Student: The target is acylphosphatase from Pseudomonadota, with this sequence: MQRVFISGKVQNCGFRDFLVRRASELHVAGWVRNLRDGRVEMLVAGQSSAIVALLDAARQGPPRARVDQVETQPAEERLPKGFTKRFTA

The starting minibinder is: SRRLRRELLRNRRRFLRFYYLWRRSGARRKRRTRREALRFIATLSPRAAEFFGMFAIDLGDDDPGPGEITEDIKEEERRDFDEHVDAFV

Co-folded model of the target and the binder:
Amino acid sequence: MQRVFISGKVQNCGFRDFLVRRASELHVAGWVRNLRDGRVEMLVAGQSSAIVALLDAARQGPPRARVDQVETQPAEERLPKGFTKRFTA
Amino acid sequence: SRRLRRELLRNRRRFLRFYYLWRRSGARRKRRTRREALRFIATLSPRAAEFFGMFAIDLGDDDPGPGEITEDIKEEERRDFDEHVDAFV
């Protein structure tokens, strides 16, 4: 399970919906949210290959995004069913 | 503050109803729903209005998420709301 922080032009450009779709296709569980500091944060759990694919998609981003950095950290948290959006934090 | 927590939780259902309507609405209805939610927020105590006002960002979000809202999604959003209450009070 990993916590992911994504920096750049990543809010208000369809980035979270892009991640929700990719995570669903890859069967990755977790959540995604905007942070008030301008980053996007997500929690991801699943098979290692699926997480790698999701992170690769995050580095590319949707057409309107500019991704400057993707940082990951190990995490241990309650896991929701599926992959959902959370309120801005 | 126990009094503030009770006021926030007492108004949880009504606020989440605005949020769910907003998520599943087209652009014109989203703007109306946001206005109605802000009007509701203005009727609350100053501290509660501050709390719910922080969600105004989410009601103006250009990235609304999936159109279908399942019971699992609703449960996760309730948990997310309650976590924000705990952090605020």
């Amino acid at each position: 399970m990993q916590r992911v922080f994504i920096s750049g032009k990543v809010q208000n450009c369809g980035f979270r919906d892009f991640l929700v779709r990719r995570a669903s296709e890859l069967h990755v569980a977790g959540w995604v949210r905007n942070l008030r500091d301008g980053r996007v944060e997500m929690l991801v759990a699943g098979q290692s290959s699926a997480i790698v694919a999701l992170l690769d998609a995050a580095r590319q981003g949707p057409p309107r995004a500019r991704v400057d950095q993707v940082e990951t950290q190990p995490a241990e948290e309650r896991l929701p069913k599926g992959f959902t959006k959370r309120f801005t934090a | 503050s126990r009094r503030l927590r009770r006021e926030l939780l007492r108004n949880r259902r009504r606020f989440l109803r605005f949020y769910y309507l907003w998520r599943r609405s087209g652009a014109r209805r989203k703007r109306r729903t946001r206005r109605e939610a802000l009007r509701f927020i203005a009727t609350l105590s100053p501290r509660a209005a501050e709390f719910f006002g922080m969600f105004a960002i989410d009601l103006g979000d250009d990235d609304p998420g999936p159109g279908e809202i399942t019971e699992d999604i609703k449960e996760e959003e309730r948990r997310d709301f309650d976590e924000h209450v705990d952090a605020f009070v």

Every structure here, and every gain, loss or tie in binding, is a computational estimate rather than a measurement.

The first round is D58K. In the binder's helix 3, D58 rests against the target's F87 and T88 and hydrogen-bonds to T88's backbone and side chain. Tell me whether the mutation leaves predicted binding better or worse.

Tutor: Far worse, and no reliable pose emerges, so D58 stays. Lysine is longer, oppositely charged and unable to accept hydrogen bonds as aspartate does, so it probably cannot hold T88.

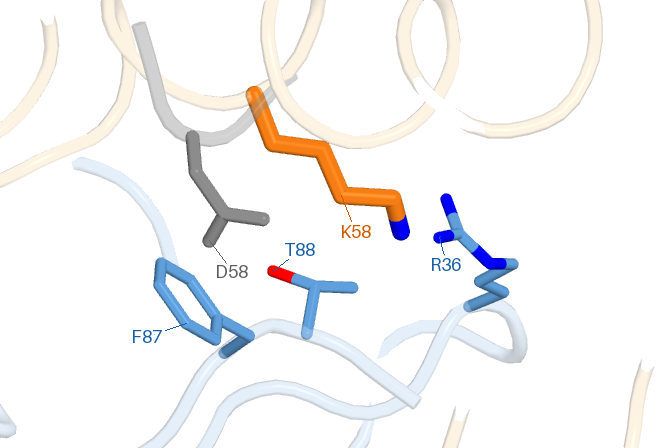
D58K overlaid on the earlier pose, with the old side chain gray, the new one orange and target residues R36, F87 and T88 blue. These views use one predicted model apiece and draw its polar contacts as dashes; the discussion ignores those that don't recur across predictions.

Student: E77, in helix 4, only grazes the target's F87. What is the expected affinity change for E77T?

Tutor: A large increase. T77 packs against F87, although the binder's G65 loses a backbone hydrogen bond to the target's D17. A small, uncharged side chain with a methyl group plausibly suits an aromatic ring better than a carboxylate does. This becomes the parent sequence.

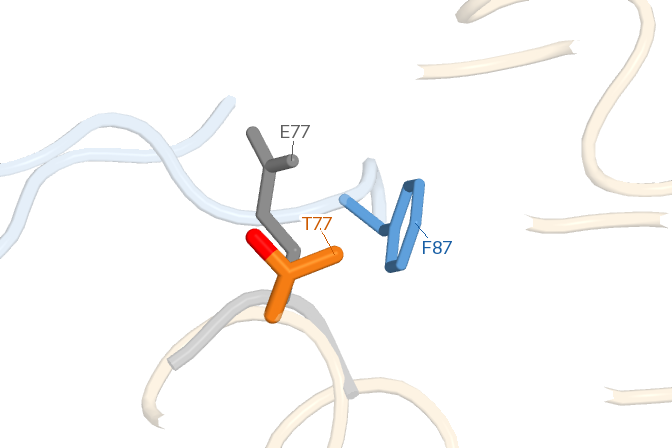
E77T beside the target's F87.

Student: This round pairs M54R in helix 3 with H84F in helix 4. M54's backbone hydrogen-bonds to the target's R36, and H84 bonds to the backbone of its T88. Is modelled binding worse or better?

Tutor: Better, so both join the parent sequence. R54 keeps the R36 bond despite their like charges and now bonds to T88's backbone, while F84 lies against the target's F87. Arginine may take over the polar job as phenylalanine supplies nonpolar surface, but this round cannot divide the credit.

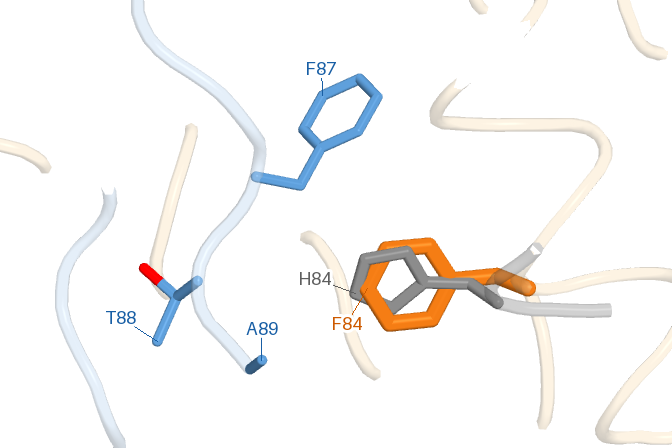
H84F with target residues F87, T88 and A89.

Student: F55, in helix 3, also leans on the target's F87. Is the interaction likely to be reinforced by F55L?

Tutor: No, it is predicted to be severely undermined, with no dependable placement of the binder. Leucine is still hydrophobic, which suggests that the ring's size or flat shape matters. F55 stays.

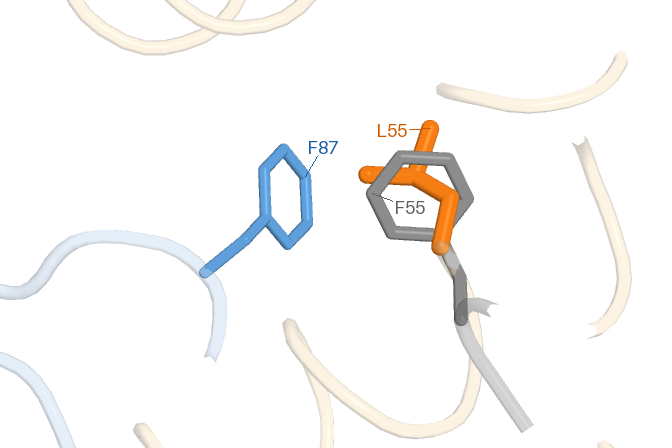
F55L overlaid on the earlier pose, beside the target's F87.

Student: In the same helix, I57 touches the target's T88. Tell me whether I57Y is predicted to bind better or worse than the parent sequence.

Tutor: Worse. Y57 finds no lasting contact, and the binder's R54 loses its backbone bond to the target's R36. Tyrosine may be too bulky to sit where isoleucine does, and I57 is retained.

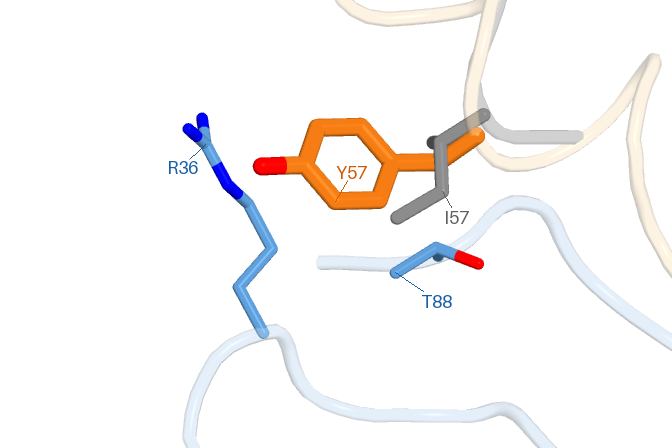
I57Y with target residues R36 and T88.

Student: E76, in helix 4, forms a salt bridge with the target's R78 and rests on its P80. What affinity change is expected for E76M?

Tutor: A large decrease. M76 packs against the target's P80 and R86, but the bridge is gone. Contacts shift elsewhere too: the binder's R23 and I73 reach the target's T84, while R54 loses its backbone bond to the target's R36 and I57 lets go of its T88. The charge pair may help position the binder, and E76 remains.

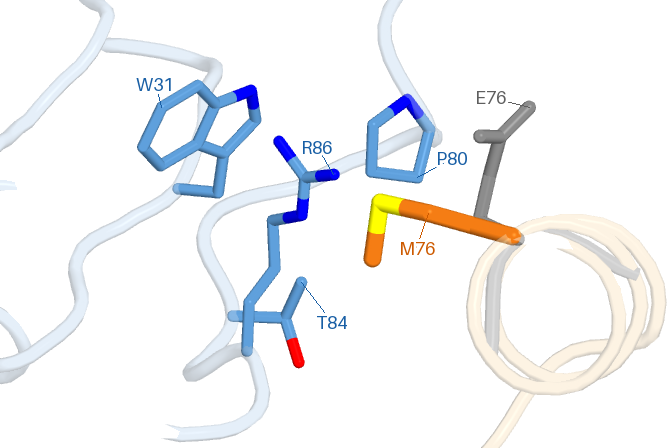
E76M, with the old binder overlaid on the new pose, near target residues W31, P80, T84 and R86.

Student: G67 sits in a binder loop without any persistent target contact. Is predicted binding worse or better with G67E?

Tutor: Better, and the mutation is carried forward. E67 forms a salt bridge with the target's K85, and the binder's P64 settles against the target's D17. These gains seem to outweigh putting another negative charge near D17, and the loss of hydrogen bonds from the binder's D63 to the target backbone at R16 and D17.

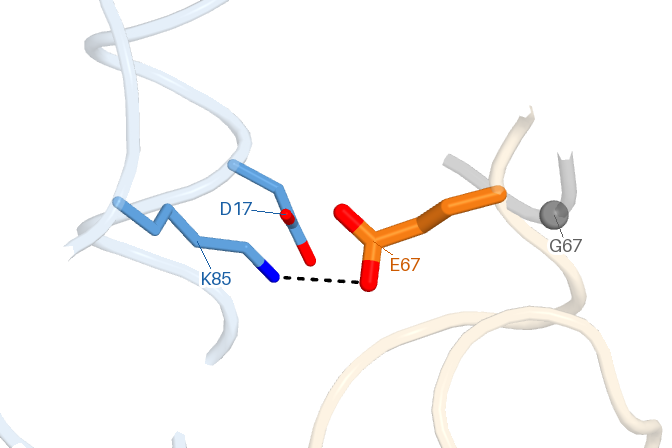
G67E with target residues D17 and K85.

Student: In that loop, D62 lies against the target's N12. Is D62N likely to reinforce the interaction?

Tutor: No, the prediction is much weaker binding. The binder adopts a different pose, with N62 just brushing the target's R36. Asparagine is nearly the same size, so the negative charge may matter, though D62's contact does not show why. The parent sequence stands.

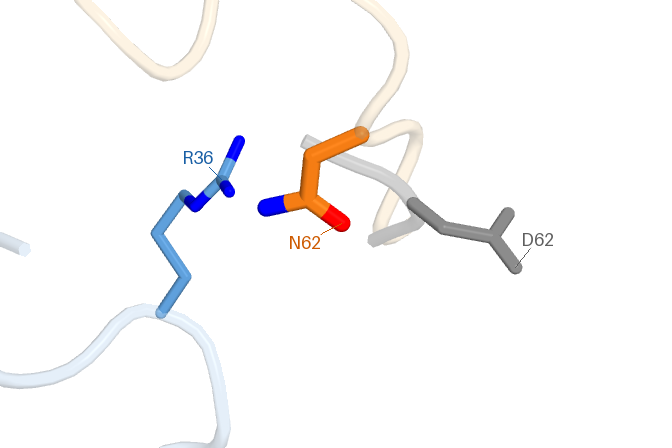
D62N, with the old binder overlaid on the new pose, near the target's R36.

Student: Now take D58L with E67Q. D58 touches the target's F87 and hydrogen-bonds to its T88, while E67 pairs with its K85. Tell me whether modelled binding ends up better or worse.

Tutor: Far worse, with no trustworthy pose, so neither is kept. Leucine's side chain cannot hydrogen-bond and glutamine cannot form a salt bridge; either loss, or both, could be responsible.

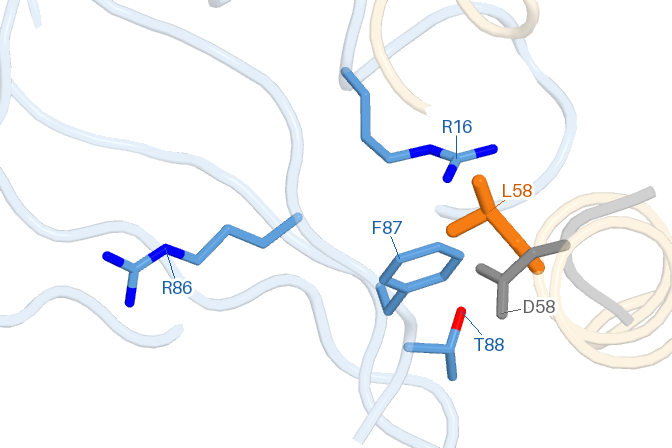
D58L with target residues R16, R86, F87 and T88.

Student: The binder's R79, in helix 4, lies against the target's R78, positive beside positive. What is the expected affinity change for R79E?

Tutor: None to speak of. E79 forms a salt bridge with R78, but the binder's D63 loses its bridge to the target's R16. The changes may cancel, or the new pair may simply add little. The parent sequence keeps R79.

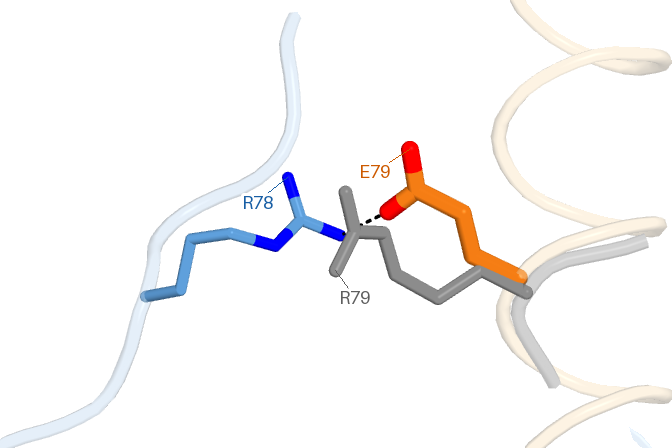
R79E beside the target's R78.

Student: Back at E76, which pairs with the target's R78 and touches its P80, is computed binding worse or better with E76Q?

Tutor: Far worse. Q76 merely skims the target's P80 and R86, and the binder's D80 loses its packing against R86 and its bond to the target's F87 backbone. Both methionine and the similarly shaped glutamine fall short, which points to the charge of E76. It stays.

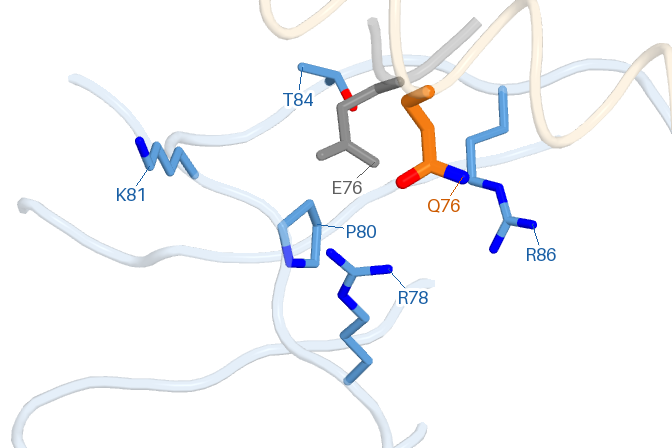
E76Q with target residues R78, P80, K81, T84 and R86.

Student: F40, in helix 2, has no regular contact with the target. Is the interaction likely to be reinforced by F40W?

Tutor: No, it is predicted to stay much as it is, and the mutation is not kept. W40 makes no lasting contact either, which may explain the tolerance. Elsewhere, the binder's F15 reaches the target's F87, and D62 replaces D63 as a partner for the target's R16.

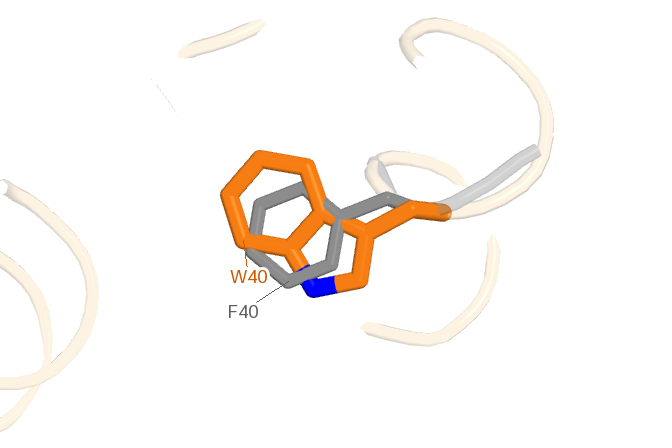
F40W, with no target residue close enough to be drawn.

Student: This round combines I57Y and D58F, neighbours in helix 3. I57 rests on the target's T88, while D58 hydrogen-bonds to that residue and also touches its F87. Tell me whether the pair leaves predicted binding better or worse than the parent sequence.

Tutor: Far worse, and the binder cannot be placed with any confidence, so both are dropped. Phenylalanine cannot reproduce the aspartate's hydrogen bonds, and two adjacent rings may crowd T88. I57Y alone is already unfavorable in an earlier parent sequence, so the loss cannot all be assigned to D58F.

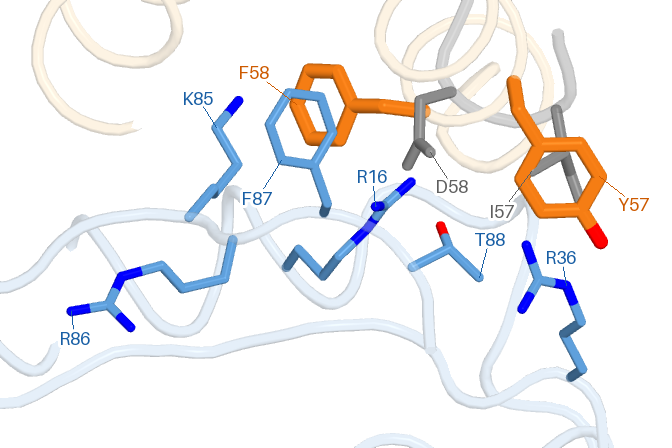
D58F and I57Y with target residues R16, R36, K85, R86, F87 and T88.

Student: A42, in helix 2, lacks a stable target contact. What is the expected affinity change for A42S?

Tutor: Essentially none. S42 does not engage the target, so its added hydroxyl probably has little to offer. The parent sequence is unchanged.

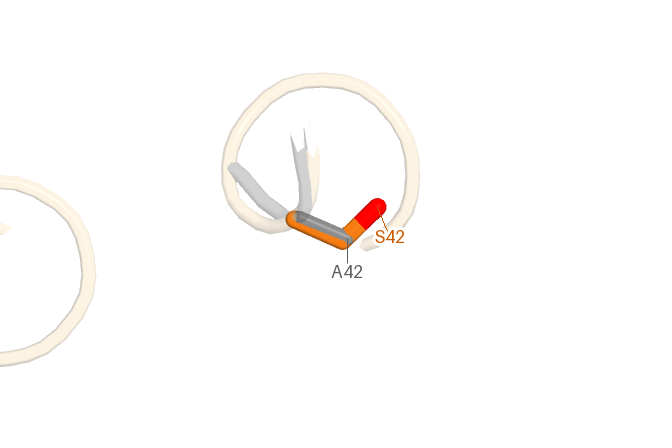
A42S, with no target residue near enough to show.

Student: The binder's R34 is another helix 2 residue with no consistent target contact. Is modelled binding worse or better with R34F?

Tutor: Far worse, with no convincing pose, so R34 stays. The interface contacts do not explain this. Replacing a charge with an aromatic ring might disturb the binder's own fold.

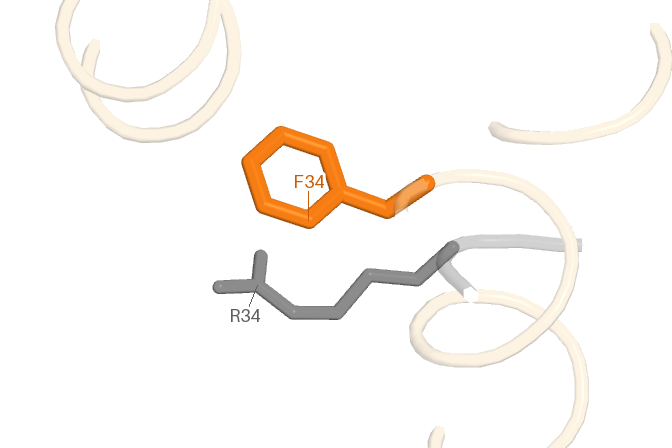
R34F overlaid on the earlier pose, with no target residue close enough to appear.

Student: Next come I57Q in helix 3 and I73Y in helix 4. I57 sits against the target's T88, and I73 only just reaches its T84. Is the interaction likely to be reinforced by the two together?

Tutor: No, it is predicted to be badly undermined. No reliable pose is found, and neither mutation is kept. Glutamine puts a polar amide where a branched hydrocarbon meets T88, and tyrosine may need more room than position 73 offers. Their effects cannot be separated here.

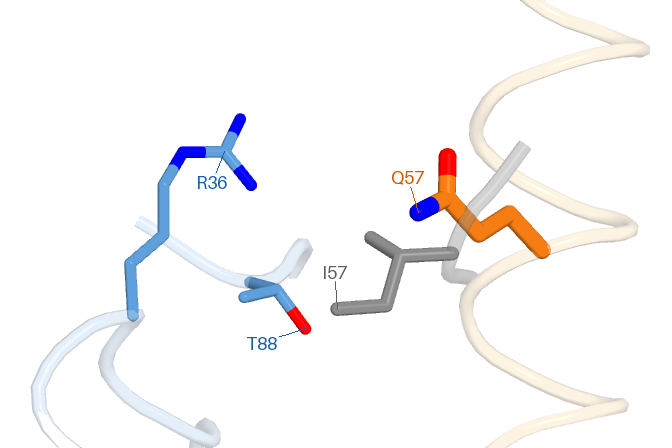
I57Q with target residues R36 and T88.

Student: Consider F55Y with D61N. F55 leans on the target's F87 from helix 3, and D61, in the loop, forms a salt bridge with its R16. Tell me whether computed binding comes out better or worse.

Tutor: Far worse, so the parent sequence holds. Y55 still lies against F87, but N61 has no bridge and only brushes the target's N12, R16 and N34. A few contacts appear elsewhere, yet the binder's R54 and I57 lose their hold on the target's T88, and D63 no longer pairs with R16. The missing charge is a plausible cause, although tyrosine's extra hydroxyl could also shift helix 3.

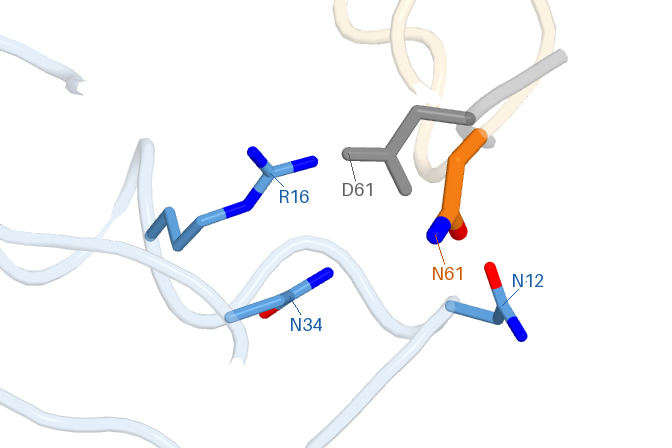
D61N with target residues N12, R16 and N34.

Student: R54, in helix 3, makes a backbone hydrogen bond to the target's similarly charged R36 and also bonds to the backbone of its T88. What affinity change is expected for R54W?

Tutor: A decrease. W54 keeps the backbone bond to R36 and packs against it, but the T88 bond disappears, as do the salt bridges from the binder's D63 to the target's R16 and K85. Those polar contacts appear to be worth more than added packing and relief from the like charge. R54 is retained.

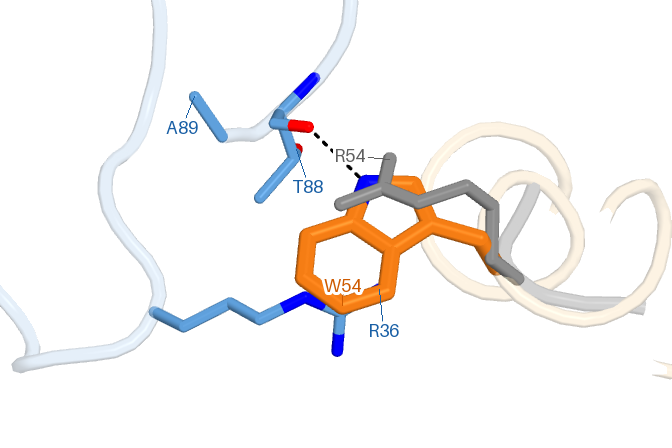
R54W with target residues R36, T88 and A89.

Student: The binder's F84, in helix 4, rests against the target's F87. Is predicted binding worse or better with F84Q?

Tutor: Worse, so F84 stays. Q84 makes only glancing contact with the target's R33, F87, T88 and A89. The binder's D61 gains a hydrogen bond to the target's N34, but R54 loses its bond to T88 and D63 its bridge to the target's R16. A flexible amide probably covers F87 less well than a nonpolar ring does.

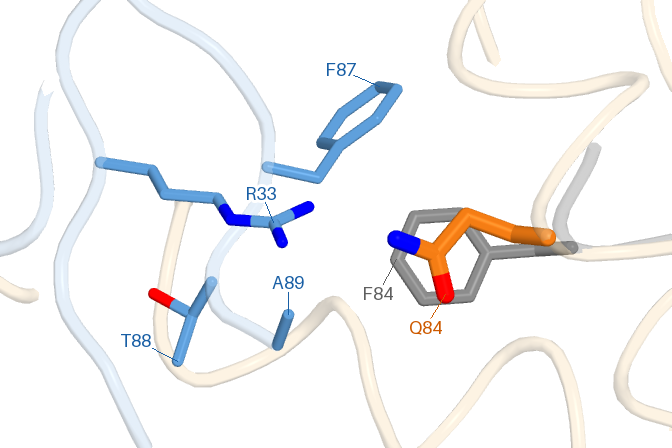
F84Q with target residues R33, F87, T88 and A89.

Student: Which variant ranks highest overall?

Tutor: The one carrying M54R, G67E, E77T and H84F. It is predicted to bind far better than the starting minibinder, and its interface is modelled with confidence. Its sequence is: SRRLRRELLRNRRRFLRFYYLWRRSGARRKRRTRREALRFIATLSPRAAEFFGRFAIDLGDDDPGPEEITEDIKEETRRDFDEFVDAFV

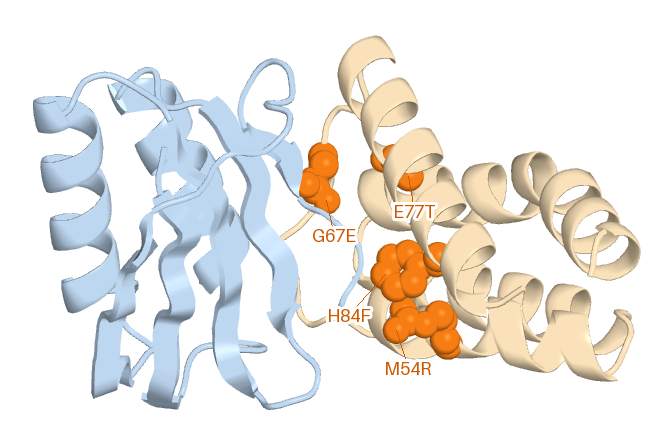
The whole final complex, with the target pale blue, the binder pale orange and the side chains that differ from the start as orange spheres.

Student: So what does this target want from a binder?

Tutor: The predictions favor surrounding the target's F87 with aromatic rings, from the binder's Y19, F55 and F84, plus a small, uncharged threonine at 77. At the neighbouring target residue T88, they favor hydrogen bonds from an aspartate at 58 and an arginine at 54, with isoleucine packing alongside at 57.

Around that center, they favor acidic side chains facing the target's basic ones. The binder's E76 meets the target's R78, D80 and E83 meet its R86, and the loop residues D61, D63 and E67 between them engage its R16 and K85. Not every added charge pair is expected to help, as the tie at position 79 shows.

The predictions argue against replacing D58, removing the charge at 62 or 76, shrinking F55 to leucine, putting large rings at 54 or 57, and placing glutamine at 84. Away from the interface, the conservative mutations at 40 and 42 look neutral, but R34 is best left alone even though it has no lasting contact with the target.